# Tuning a minibinder against a DUF2171 protein

The starting design is a 92-residue minibinder that lays its first two helices and a loop against a DUF2171 domain-containing protein from Nitrososphaeria.

Target sequence: MYKDIDWNDVIKKEAKGNNESDLGEVQEVSNGIILTQRGIGNKEIFSLPQYKVENYDGKVLTFAVSEEEAINKFMKTFHAN

Starting design: PNLTPEERAQRNLFRAAQVIYAVTMRLAAEFRKRHGIEDEALMREIEDAKYDAGLEVADEMKPETDEDFAELGRRVDVVAKEVLAEFAKRLN

Predicted structure:
Amino acid sequence: MYKDIDWNDVIKKEAKGNNESDLGEVQEVSNGIILTQRGIGNKEIFSLPQYKVENYDGKVLTFAVSEEEAINKFMKTFHAN
Amino acid sequence: PNLTPEERAQRNLFRAAQVIYAVTMRLAAEFRKRHGIEDEALMREIEDAKYDAGLEVADEMKPETDEDFAELGRRVDVVAKEVLAEFAKRLN
């Protein structure tokens, strides 16, 4: 159970999904949701629920989420072009 | 002080996710206790199903105002309970 993670400590730490996939860097944690950001020019922002966290080793916050799942479910915005 | 439309959409998604999480976690705790579930993989499957249903409601509603987020919470409660009812059938 990962309820004992110091959520202030994870800010600016690396976020990863399954198979070492890159989910970027943790930017904000609020009310059970972890906001991560990947990329420089075309920033990709993920809103990941805490229940998806698999592990935190003090450097890397690991989610039980594939890159495809993150893109399709957790990067979704409400705006359409 | 002014967010671009893109920045506002990202903040609205972040806030919607927080509403969904709060509702689904409360219902999960009640469901786990009621059915005596100790299987963490099963609980994750149940959470995935409820959270996905909540995301579909949020995508449909596209909440922006405080009132929208309150309504989101009410609608997520309804759909999450429907998901739980389906899982309850499978447990018995």

On binder helix 1, F14, A17, Q18 and Y21 cover the surface around target I33. Helix 2 sets binder Y51 against target P49, Y51 and F74 (both chains have a tyrosine numbered 51), while binder D48 and D52 form salt bridges with target K52 and K73.

All structures and outcomes here are computational predictions, and real binding may differ. Each round mutates the parent, the best design so far, and its mutations are kept only if the variant ranks better.

## Round 1: Y51G and D52E

Q: What do Y51G and D52E do to helix 2?

A: The variant ranks far worse, and cannot be placed reliably on the target. Glycine removes the ring resting on target P49, Y51 and F74 and tends to destabilize helices, while glutamate lengthens the partner of target K73. Either could be responsible.

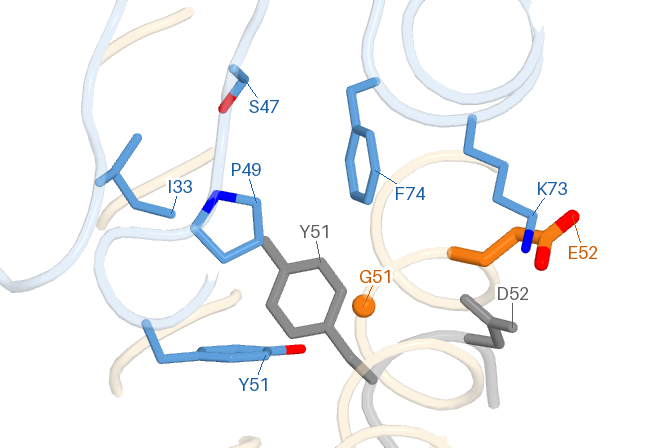
Y51G and D52E (old side chains gray, new orange) beside target P49, Y51, K73 and F74 (blue). The close-ups each come from a single predicted structure, whose polar contacts are dashed; a bond that most other predictions lack is treated as absent in the text.

## Round 2: K62L

Q: How does the loop mutation K62L fare?

A: It ranks about the same. Leucine leans on target F78 as lysine does, suggesting that this contact needs only a stretch of hydrocarbon.

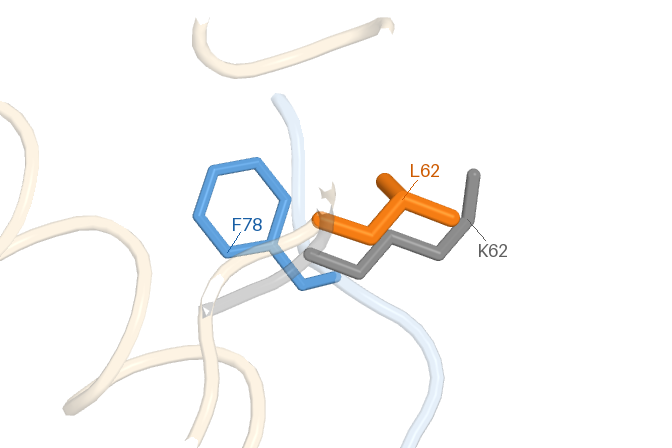
K62L beside target F78.

## Round 3: L13R and E47R

Q: What if L13R and E47R put an arginine on each interface helix?

A: The ranking hardly moves. R13 keeps leucine's contacts with target K76 and F78 and adds hydrogen bonds to the target backbone, while R47 stays against target Y51. Binder Q18 rearranges its hydrogen bonds. New polar contacts may only repay the cost of shedding water.

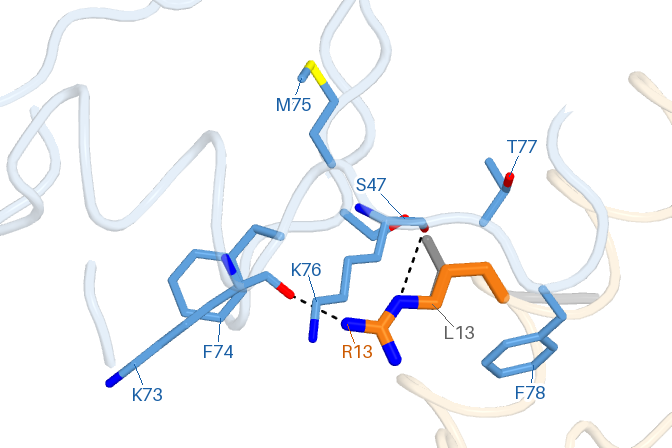
L13R near target K73, K76 and F78.

## Round 4: D48F

Q: What follows from D48F on helix 2?

A: It ranks far worse, with no dependable binding pose. Aspartate hydrogen-bonds to target Y51 and pairs with target K52. A bulky, uncharged ring can do neither, which probably explains the drop.

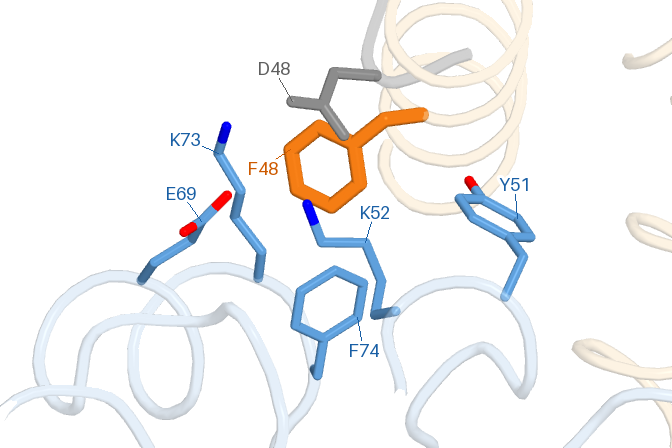
D48F near target Y51 and K52.

## Round 5: Y51T

Q: How does helix 2 respond to Y51T alone?

A: The design ranks far worse, and its position on the target becomes uncertain. Threonine is probably too short to cover target P49, Y51 and F74, and it is a poor helix former. Replacing this tyrosine can evidently do great damage by itself.

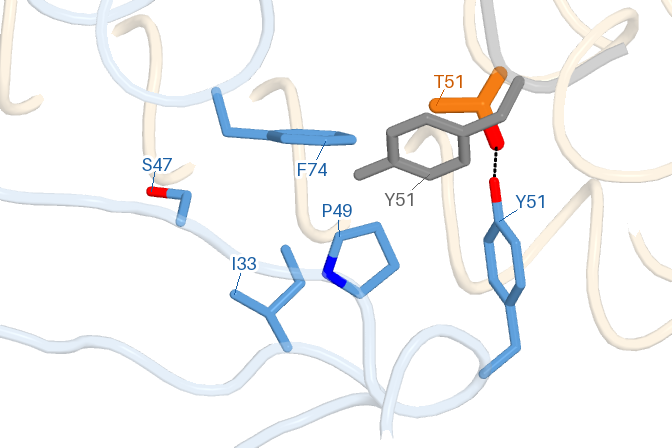
Binder Y51T facing target P49, Y51 and F74.

## Round 6: K50E and E67A

Q: What about K50E on helix 2 with E67A on helix 3?

A: The pair ranks better and becomes the parent. Neither position touches the target consistently, before or after, although binder R44 now settles against target Y51. The altered surface charges may act indirectly, but the contacts do not show how, or which mutation matters.

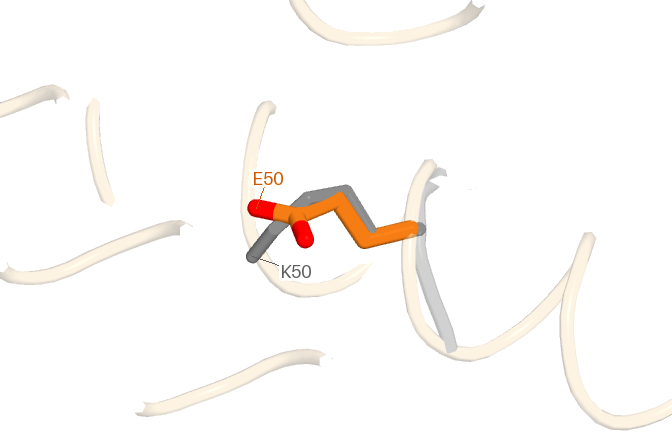
K50E, with no target residue close enough to draw.

## Round 7: E47F

Q: What happens when E47F adds a ring to helix 2?

A: It ranks worse. Position 47 still touches target Y51, but binder R44 loses its packing and hydrogen bond there, and binder Y21 leaves target Q50. The ring may crowd its neighbors.

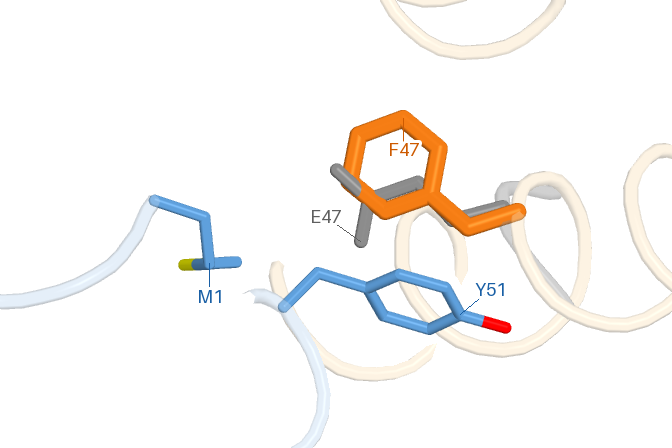
E47F beside target M1 and Y51.

## Round 8: R11Q and L13I

Q: How do R11Q and L13I play out on helix 1?

A: They rank level with the parent. Glutamine gives up the salt bridge to target E28, and isoleucine keeps target K76 but loses F78. Binder E6 and Q10 pick up that ring, perhaps compensating.

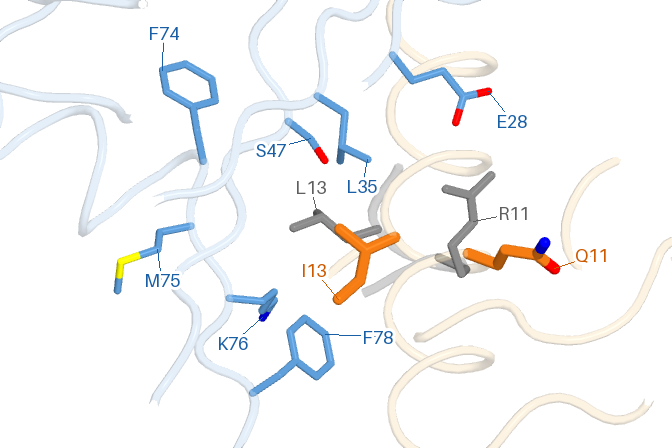
R11Q and L13I near target E28, K76 and F78.

## Round 9: F14L

Q: What does F14L change on helix 1?

A: The ranking stays about the same. Leucine loses the ring's contacts with target E28 and S30 but still covers target I33 and L35, so that hydrophobic pair seems the more important part.

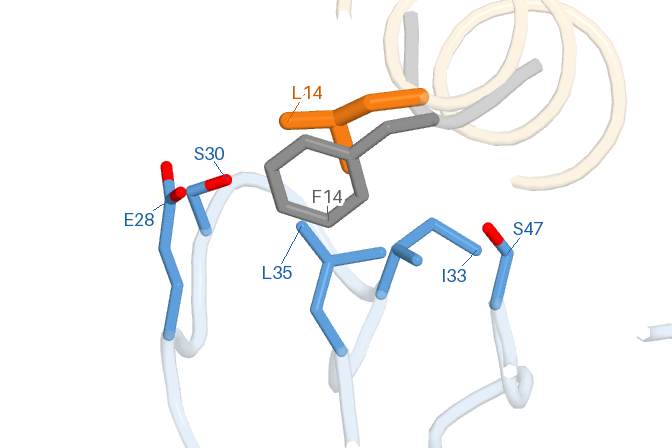
F14L over target E28, S30, I33 and L35.

## Round 10: R11M and D52E

Q: What comes of pairing R11M on helix 1 with D52E on helix 2?

A: Together they rank far worse. Methionine drops the salt bridge to target E28, and E52 only grazes target K73, despite keeping aspartate's charge. Since round 8 tolerates losing the first bridge, D52E is the likelier cause, though it is not tested alone.

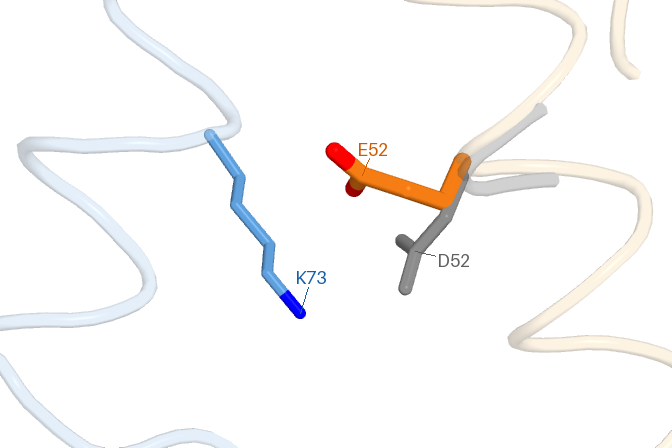
D52E beside target K73.

## Round 11: L13F

Q: Where does L13F, on helix 1, leave the design?

A: It ranks better and is carried forward. Phenylalanine keeps target K76 and F78 and also reaches target S47 and F74, apparently filling a hollow that leucine leaves partly empty. Binder A9 gains contact with target T77 and a backbone-to-backbone hydrogen bond with target F78, suggesting a better-seated target loop.

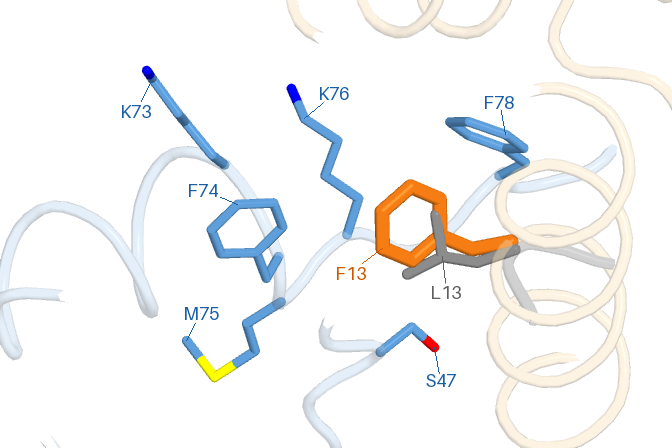
L13F among target S47, F74, K76 and F78.

## Round 12: F13Y

Q: What if F13Y adds a hydroxyl to that ring?

A: This ranks worse. Tyrosine hydrogen-bonds to the backbone of target K73 but loses target F74, and binder A9 gives up its new contacts. Accommodating the hydroxyl probably shifts the ring and the loop around it.

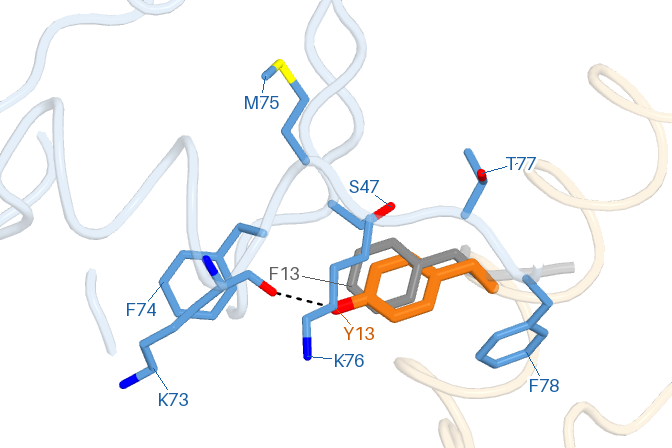
F13Y among target K73, F74, K76 and F78.

## Round 13: R11H

Q: How much does R11H matter on helix 1?

A: It ranks about the same. Histidine makes no lasting target contact, so arginine's salt bridge with target E28 looks dispensable, as water-exposed charge pairs often are.

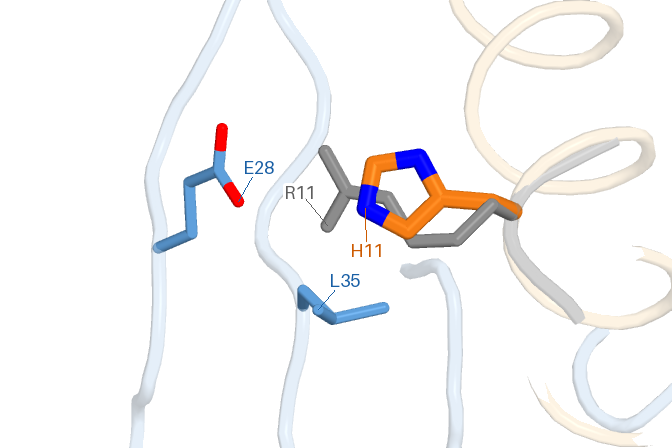
R11H near target E28 and L35.

## Round 14: L55F and A58E

Q: What is the effect of L55F and A58E on helix 2?

A: The rank is essentially unchanged. F55 loses leucine's faint contacts, and E58 trades target F78 for a brush with target K76. Target F78 also parts from binder F13 but meets binder E6 and Q10, so the shifts may cancel.

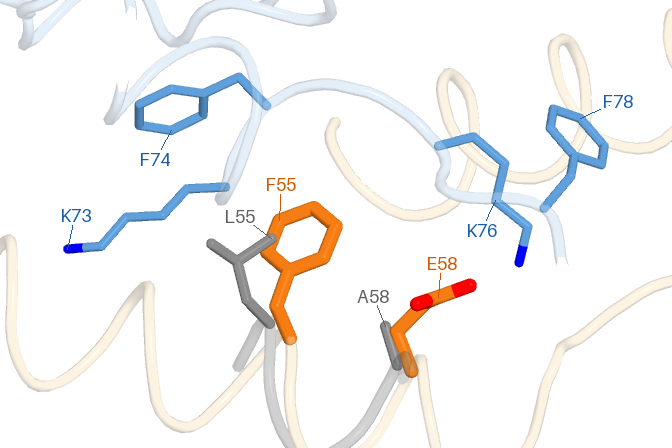
L55F and A58E near target K73, F74, K76 and F78.

## Round 15: F13I and A17I

Q: How does helix 1 take F13I with A17I?

A: The result ranks far worse. I13 no longer reaches target S47 or F74, and binder A9 loses its hold on target T77 and F78. I17 touches target I33 as alanine does, but its bulk may crowd the interface. Their shares cannot be separated.

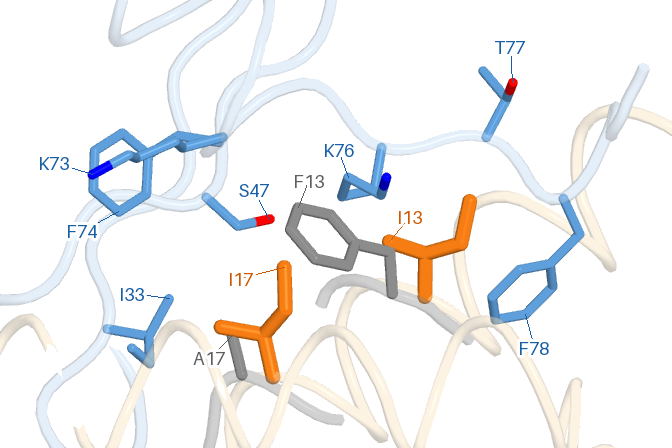
F13I and A17I near target I33, S47, F74 and F78.

## Round 16: Y51F and P63V

Q: What about Y51F on helix 2 with P63V in the loop?

A: They rank alongside the parent. F51 keeps target P49, Y51 and F74 and adds I33, while valine takes over proline's contact with target F78. Set against round 5, this suggests that the ring matters more than its hydroxyl.

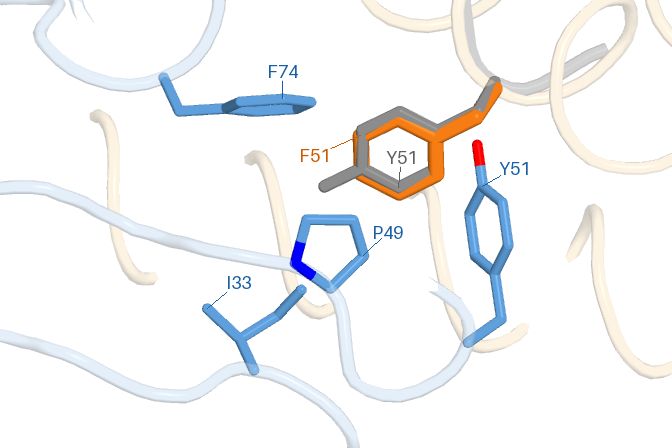
Binder Y51F facing target I33, P49, Y51 and F74.

## Round 17: M25F

Q: What does M25F do, further along helix 1?

A: It makes little difference to the ranking. Methionine's contact with target Y51 disappears, as does binder R44's hydrogen bond there, so neither appears essential.

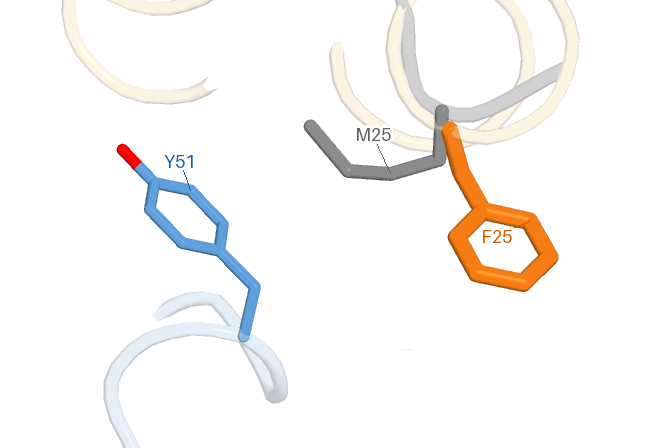
M25F near target Y51.

## Round 18: F14I

Q: How does F14I fare on helix 1?

A: It ranks worse. Isoleucine keeps only target L35, losing I33, which leucine retains in round 9. Binder Q18 also lets go of target S30, and binder R11 of target E28. Branching next to the backbone probably suits this surface poorly.

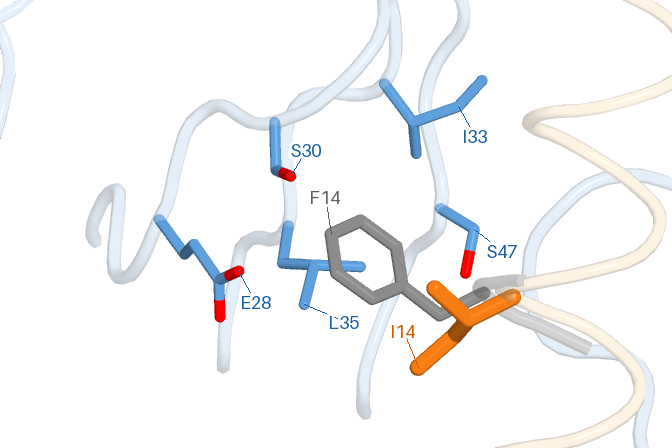
F14I over target E28, S30, I33 and L35.

## Round 19: E47D

Q: What if E47D shortens an acid on helix 2?

A: The ranking holds steady. Aspartate still touches target Y51. Binder R44 loses its hydrogen bond there but keeps its packing, which may explain the difference from E47F.

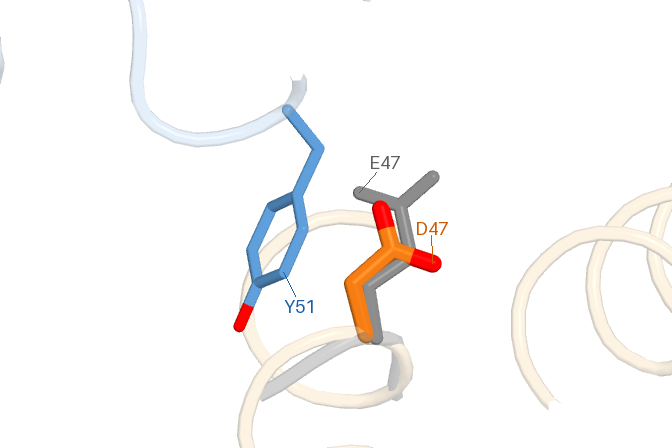
E47D beside target Y51.

## The final design

The best design comes from round 11. It carries L13F, K50E and E67A, ranks far better than the start, and has a confidently predicted interface.

Final sequence: PNLTPEERAQRNFFRAAQVIYAVTMRLAAEFRKRHGIEDEALMREIEDAEYDAGLEVADEMKPETDADFAELGRRVDVVAKEVLAEFAKRLN

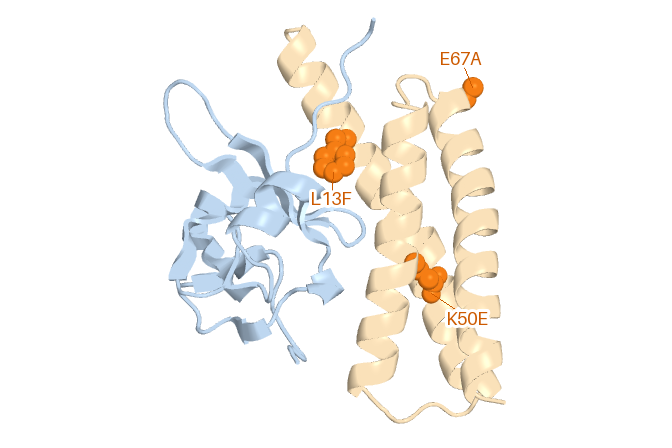
The final complex, with the target pale blue, the binder pale orange and the mutated side chains as orange spheres.

## What this target wants

The predictions favor hydrophobic side chains at three binder positions. Position 13 does best with phenylalanine, reaching target S47, F74, K76 and F78. Position 14 takes phenylalanine or leucine over target I33 and L35. Position 51 wants an aromatic ring against target P49, Y51 and F74.

They also favor aspartate at binder 48, and probably at 52, facing target K52 and K73. Binder E50 and A67 help as a pair for unclear reasons, while positions 11, 25 and 62 tolerate change.

The choices to avoid, by these predictions, are small residues at binder 51, phenylalanine at 47 or 48, tyrosine at 13 and isoleucine at 14. D52E and the F13I and A17I pair also deserve caution, though neither case isolates a single mutation.